# A two-helix minibinder against a DUF4142 protein

The most distinctive residue of the site was a leucine, offering a nonpolar surface just beyond two adjacent histidines and an arginine. From there, a helix rich in threonines ran along the target, a DUF4142 domain-containing protein from Brevifollis gellanilyticus.

Target sequence: MTALLLTFGVMLLVSQNLQGEDKSRLLSSRDGEIVRHEAGAGAAAIKVGELGAQKAQSHHIRLYAATMVTEQTKLDTDLQLLAAHKEFELPATLPSPNGDGLRKLEKAEGLEFDRLFLAEVENSHQQRVSKLEEAARNAQDVDLKRWAENTIQMLRAQHSQLHGLGTGIVATAGPASYSSAPAVGAGYYR

Starting binder, 66 residues: MTEEEKLDEQIEQTTKDLFKAMKEYKRLKNKGNLALAKERKYELIDKSTKGILEMWKKADKIIKEL

Predicted starting complex, target first:
């Protein structure tokens, strides 16, 4: 009797420890909402970048937009892998947080497109950085915190490049991590 | 062709290649093979980034010569 109870107790403890360790990797409800929101924001950023790469008149704006697509796609892939490892399922269709901005860009042409694109990206970067800083402080999952911090660094670098384009100074570091000497200009991007 | 026209064609081709890679990613993701999708995306993104940097330098040169 005593030996059977001890064996059963040991097997139960081992089973509970394994399950407990696996469960400790799961996202909290709050962290899951962060992942969902950021997946939607990333998808919207990719759509904006795709439009810029196709429609912008300025070569630098087109290349900037293509860089937005490549950089956001990398982080979106990392987020989806993070979600899969945490057994968090993202829906196939995510709400776009930026429907009106996207519609305006789809209709715009020529230099008006370039102006609206720069304004849209400026606004979305400010909003996303604010949300991601909140997420980095408040997320419980350490991988999600790290992901948020990496995404903030990307958005800040893109914002710095965007400022140079908007002021007519094409003195940007180029696409992510690239650097070039500042160019001092008085004109617009054309 | 002018240097501007050559650059326009390079940007257009790079954009087409990037969008093709995005379509491949979606296909692999929909099949549930996220690890392979990650590998394919990173390889193509790295190649596209090098091309974008080169084109950025060409765009800088064109602007300086205006």
């Amino acid at each position: 009797m005593t030996a059977l109870l001890l064996t059963f107790g040991v097997m139960l403890l081992v089973s509970q420890n394994l399950q407990g360790e696996d469960k400790s990797r799961l996202l909290s409800s709050r962290d899951g909402e962060i992942v969902r929101h950021e997946a939607g924001a990333g998808a919207a950023a990719i759509k904006v970048g795709e439009l810029g790469a196709q429609k912008a008149q300025s070569h630098h704006i087109r290349l900037y937009a293509a860089t937005m697509v490549t950089e956001q796609t990398k982080l979106d892939t990392d987020l989806q892998l993070l979600a899969a490892h945490k057994e968090f399922e993202l829906p196939a269709t995510l709400p776009s947080p930026n429907g009106d901005g996207l519609r305006k860009l789809e209709k715009a042409e020529g230099l008006e497109f370039d102006r609206l694109f720069l304004a849209e990206v400026e606004n979305s970067h400010q909003q996303r950085v604010s949300k991601l800083e909140e997420a980095a402080r408040n997320a419980q999952d350490v991988d999600l915190k790290r992901w948020a911090e990496n995404t903030i660094q990307m958005l800040r670098a893109q914002h710095s490049q965007l400022h140079g384009l908007g002021t007519g100074i094409v003195a940007t570091a180029g696409p992510a991590s690239y650097s070039s000497a500042p160019a001092v200009g008085a004109g617009y991007y054309r | 062709m002018t240097e501007e026209e050559k650059l326009d064609e390079q940007i257009e081709q790079t954009t087409k290649d990037l969008f093709k890679a995005m379509k491949e990613y979606k296909r692999l993701k929909n099949k549930g093979n996220l690890a392979l999708a990650k590998e394919r995306k990173y390889e193509l993104i790295d190649k596209s980034t090098k091309g974008i940097l080169e084109m950025w330098k060409k765009a800088d040169k064109i602007i300086k010569e205006l």

All structures and binding effects described here were predicted, not measured. Each mutant was made from and compared with the baseline, the best design up to that point.

## The two ends of the interface

Replacing Y with V at binder position 25 was predicted to weaken binding. Y25, in the first helix, had rested against target T77, and the mutant could not be placed reliably. Valine may have been too short to cover that surface.

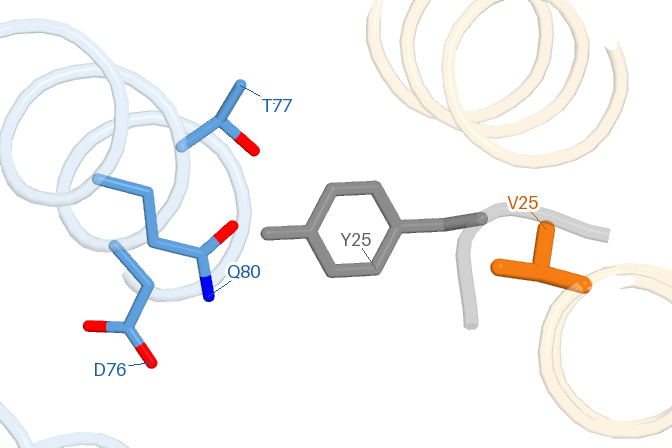
Y to V at position 25 near target D76, T77 and Q80, with the old side chain gray, the new one orange and target residues blue. These views use one predicted model apiece and draw its polar contacts as dashes; a bond that most other predictions lack is treated as absent in the text.

L to V at position 53, with A to F at position 59, came out far behind in the prediction. In the binder's second helix, L53 had no steady partner, while A59 lay against target H60. No dependable pose emerged, but a phenyl ring could plausibly have crowded the histidine.

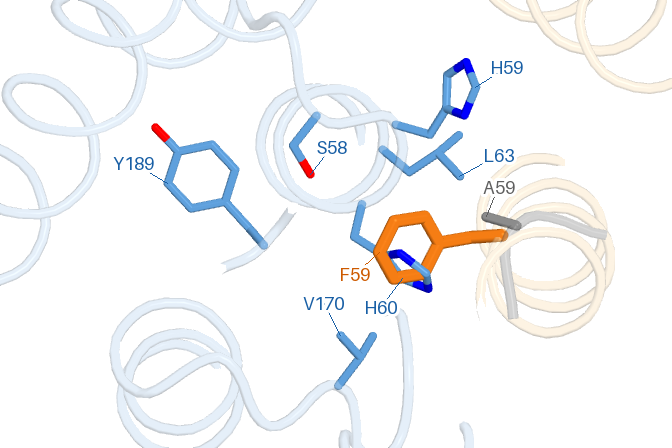
A to F at position 59, overlaid on the earlier pose, near target H59, H60 and L63.

Y to Q at position 25 was far inferior by the score. The model no longer settled on a binding arrangement. Glutamine retained hydrogen-bonding ability but lacked a ring, suggesting that polarity alone could not substitute for tyrosine beside target T77.

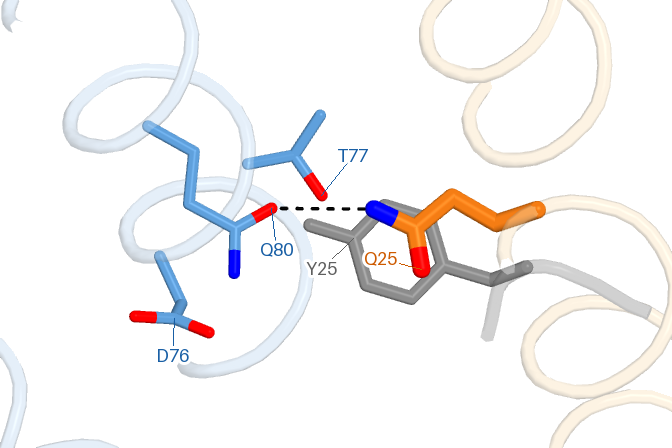
Y to Q at position 25, with target D76, T77 and Q80.

Together, E to Q at position 4, E to I at position 12 and Y to W at position 25 were predicted to destabilize the complex greatly. These first-helix residues had touched target H59, grazed R62 and covered T77, respectively. Keeping an aromatic at 25 was not enough in this combination, and the uncertain pose left the cause open.

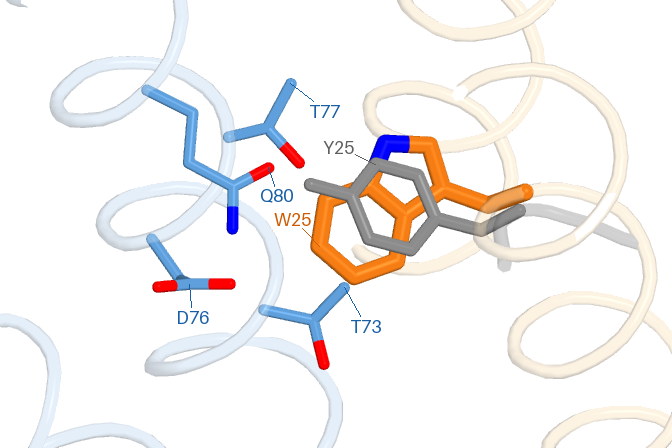
Y to W at position 25, overlaid on the earlier pose, near target T73, T77 and Q80.

## The face of the second helix

The mutant with T to K at position 49 and K to E at position 50 fell far behind in the prediction. Binder T49 had only brushed target T70, and K50 had no consistent contact. Those sparse contacts did not explain the loss, and the mutant gave no trustworthy pose.

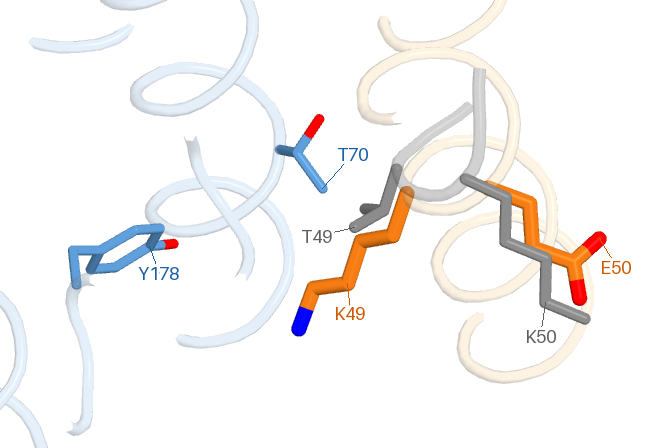
T to K at position 49 and K to E at position 50, with target T70 and Y178.

E to N at position 4, I to K at position 52 and A to L at position 59 were predicted to weaken binding sharply. Binder I52 had nestled among target L63, A66 and P175, while E4 and A59 met the histidines. The new placement was unresolved. Burying a lysine in a nonpolar patch would cost its favorable contacts with water, which may have contributed.

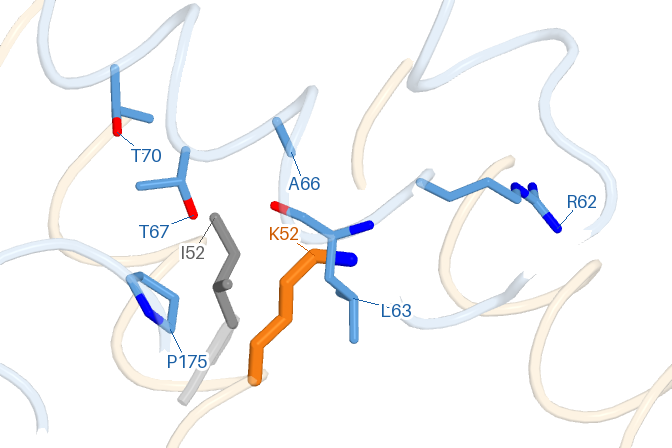
I to K at position 52, overlaid on the earlier pose, near target L63, A66 and P175.

Combining L to A at position 7, K to F at position 38 and L to F at position 53 gave a mutant inferior by the score. Binder L7 had touched target H59, and the long chain of K38 had lain across T77 and L81. With no reliable new pose, the loss could not be assigned to any one replacement.

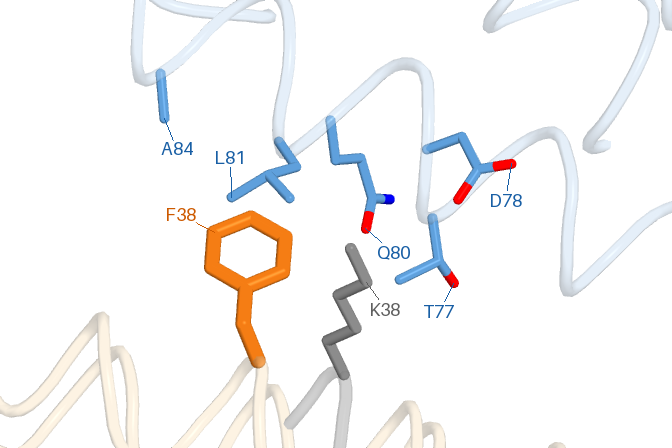
K to F at position 38, with target T77, D78 and L81.

D to N at position 8, paired with I to P at position 52, was predicted to destabilize the complex severely. Binder D8 had formed a hydrogen bond with target H59 and a salt bridge with R62. Asparagine removed the charge, while proline, lacking a backbone amide hydrogen, probably disturbed the helix facing L63. The mutant's position on the target remained uncertain.

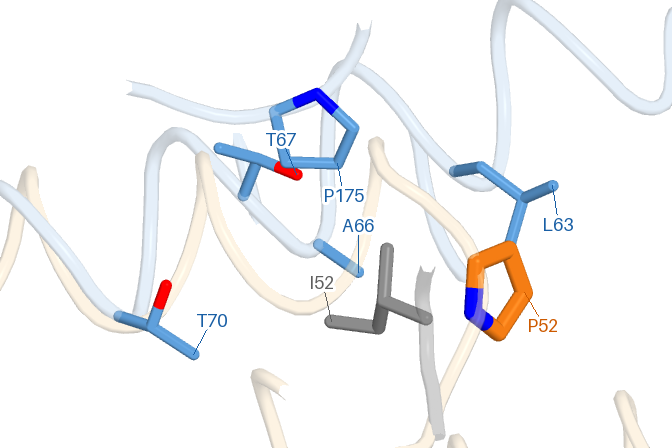
I to P at position 52, overlaid on the earlier pose, near target L63, A66 and P175.

F to T at position 19, I to S at position 45 and I to L at position 52 came out far behind in the prediction. Binder F19 had covered target E50 and Q54, and I45 had sat among T70, T73 and K74. Shrinking both may have removed too much packing surface, though the reshaped side chain at 52 could also have mattered. No convincing pose was found, and the starting design remained the baseline.

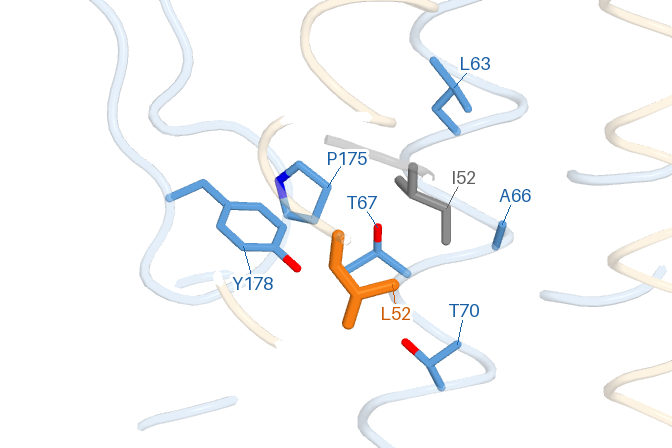
I to L at position 52, overlaid on the earlier pose, near target L63, A66 and P175.

## Around target E50 and K74

F to Y at position 19 was predicted to strengthen binding. Whereas phenylalanine had lain against target E50 and Q54, tyrosine only skimmed E50. Elsewhere, binder E12 gained contact with Q54, and T15 with A66 and V69, while L7 left H59 and I52 left L63. The benefit may have come from this redistribution, since the added hydroxyl showed no hydrogen bond to the target. This mutant became the baseline.

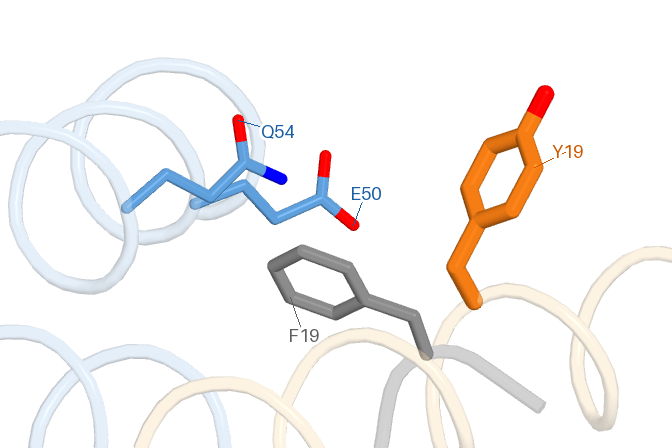
F to Y at position 19, with target E50 and Q54.

E to S at position 12, Y back to F at position 19 and Y to D at position 42 came out ahead in the prediction. In a shifted pose, binder position 12 exchanged packing against target Q54 for a hydrogen bond to R62, and F19 again covered E50 and Q54. Position 42 gave up contact with T77 and a hydrogen bond to D78, and only grazed K74.

Binder L7 and I11 also regained H59. An acid near the target's lysine may have helped, but no single replacement could take the credit. All three were carried forward.

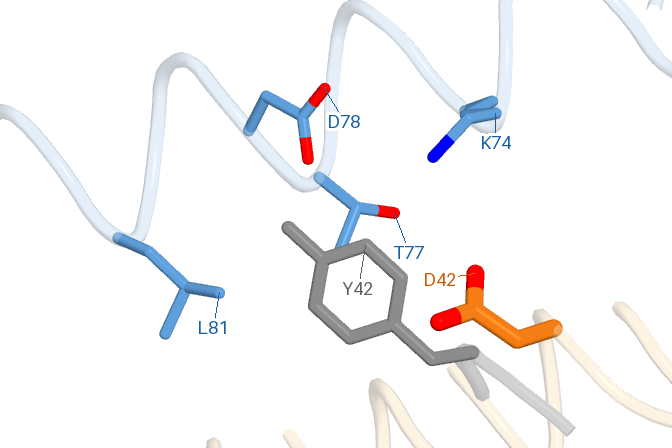
Y to D at position 42, with target K74, T77 and D78.

K to I at position 41, with M to L at position 55, was far superior by the score. Binder K41 had lain along target T73, K74 and T77, whereas I41 met T70, T73 and K74. L55 kept methionine's contact with target L63. Binder D42 gained a salt bridge to K74 and L44 reached T70, although D8 lost its hydrogen bond to H59.

Isoleucine plausibly suited the threonine methyl groups while removing a positive charge beside K74, but its effect was not separated from that of L55. Both joined the baseline.

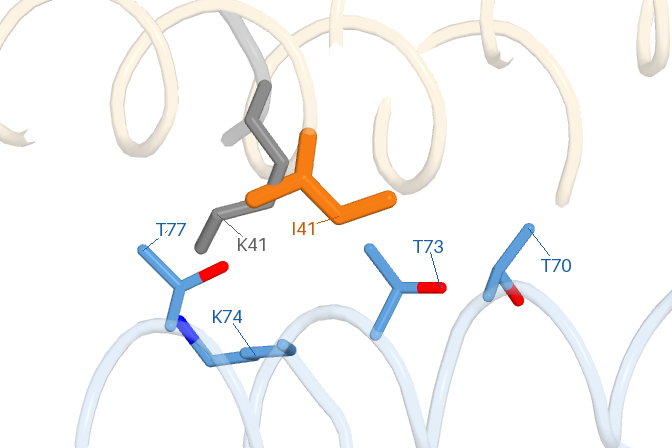
K to I at position 41, with target T70, T73, K74 and T77.

## Packing along both helices

L to F at position 7, Y to S at position 25 and I to V at position 52 were predicted to weaken binding greatly. In this baseline, binder Y25 touched target T73 and hydrogen-bonded to T77, L7 met H59, and I52 met L63. Smaller residues at 25 and 52 may have left gaps, though the pose was too uncertain to tell.

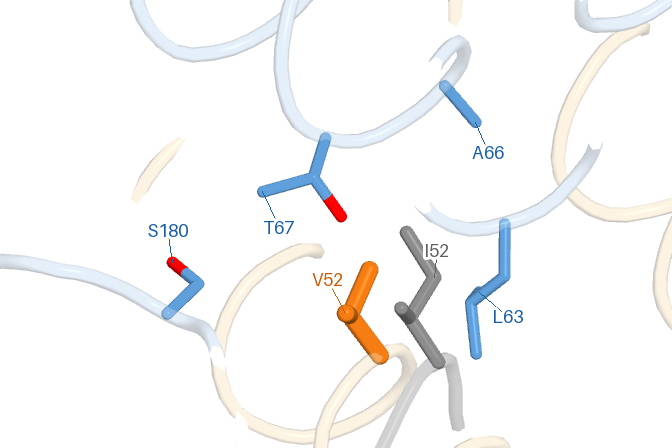
I to V at position 52, with target L63, A66 and T67.

The mutant carrying L to Q at position 7, I to Q at position 45 and A to S at position 59 was far inferior by the score. Binder positions 7 and 59 lost their steady contacts with target H59 and H60. Q45 merely brushed E71 and K74, where isoleucine had fitted against T70 and K74. The binder shifted, and its D60 and I63 also left H60. A new salt bridge from binder K38 to D78 apparently could not offset the lost packing.

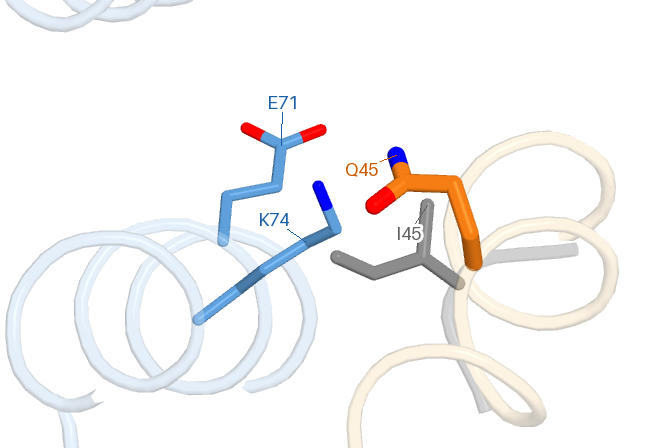
I to Q at position 45, with the old binder overlaid on the new pose, near target E71 and K74.

F to R at position 19, I to T at position 45 and A to N at position 59 came out behind in the prediction. Each new residue found a partner on the target: R19 formed a salt bridge with E50, T45 touched T73 and K74, and N59 hydrogen-bonded to H60. However, the pose moved, separating binder I11 from H59 and T15 from A53. The new polar bonds may not have repaid the cost of shedding water.

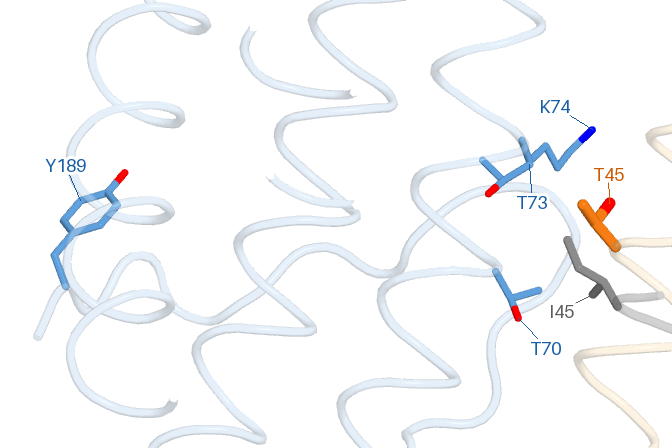
I to T at position 45, with target T70, T73 and K74.

## The threonine ridge and target R62

S to E at position 12, with I to V at position 41, left predicted binding about the same. At binder position 12, a salt bridge to target R62 replaced the hydrogen bond. V41 kept T73 and K74 and traded T70 for T77. Either both replacements were tolerated or their effects cancelled, and the baseline stayed unchanged.

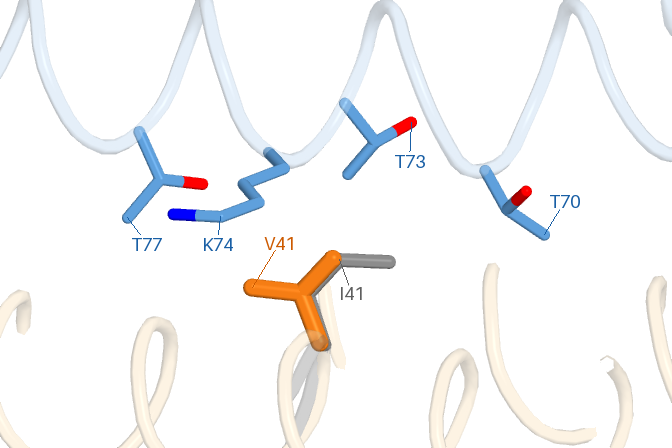
I to V at position 41, with target T70, T73, K74 and T77.

Y to F at position 25 and A to V at position 59 were together predicted to destabilize the complex. Without the hydroxyl, binder F25 lost the hydrogen bond to target T77 and lay against T77, Q80 and L81. V59 reached H59 and L63 as well as H60, but binder L7 and I11 left H59 as the pose shifted. Either the missing hydroxyl or the added bulk could have been responsible.

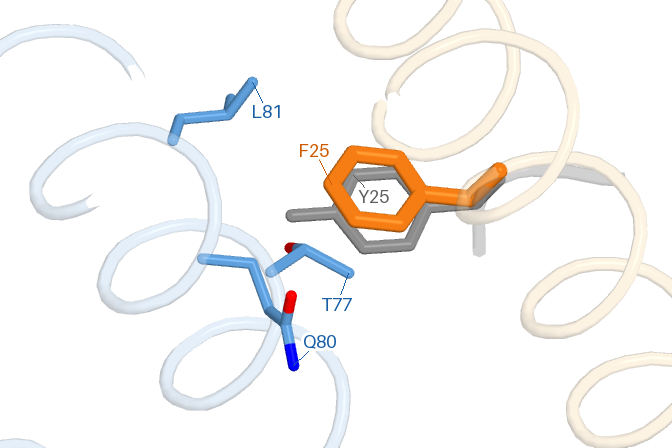
Y to F at position 25, with the old binder overlaid on the new pose, near target T77, Q80 and L81.

D to Y at position 8, I to L at position 41 and D to Y at position 46 fell far behind in the prediction. Binder position 8 traded its salt bridge with target R62 for contact with both histidines. L41 kept T73 and K74 but missed T70, and position 46 still had no steady partner. Losing the charge pair may have encouraged the accompanying shift, in which binder T15 lost its hydrogen bond to the backbone of A53.

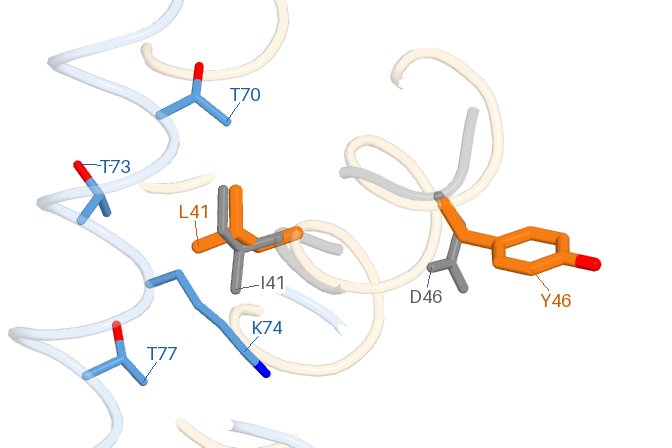
I to L at position 41 and D to Y at position 46, with the old binder overlaid on the new pose, near target T70, T73 and K74.

## The whole interface

The best design carried E to S at position 12, K to I at position 41, Y to D at position 42 and M to L at position 55. It came out far ahead of the start in the prediction, with a confidently modelled interface.

Final binder: MTEEEKLDEQISQTTKDLFKAMKEYKRLKNKGNLALAKERIDELIDKSTKGILELWKKADKIIKEL

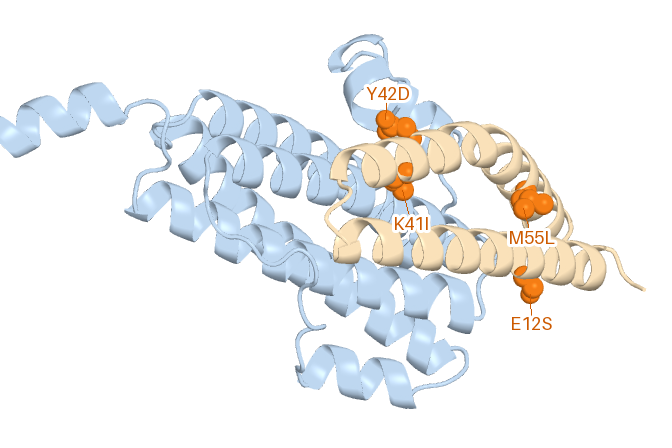
The final complex, with the target pale blue, the binder pale orange and side chains that differ from the start as orange spheres.

Along the target's threonine ridge, the predictions favored branched nonpolar residues at binder positions 41 and 45, and tyrosine at 25 beside T77. Around target L63, they favored a nonpolar cover of I11, I52, L55 and W56, with a small alanine at 59 against H60. Position 19 suited an aromatic ring near E50. The preferred design also gave the target's positive charges partners: D8 and S12 for R62, and D42 for K74.

The predictions argued most directly against valine or glutamine at 25. Evidence from combined replacements also discouraged lysine at 41, charge or proline at 52, polar residues at 45, larger residues at 59 and loss of the acid at 8.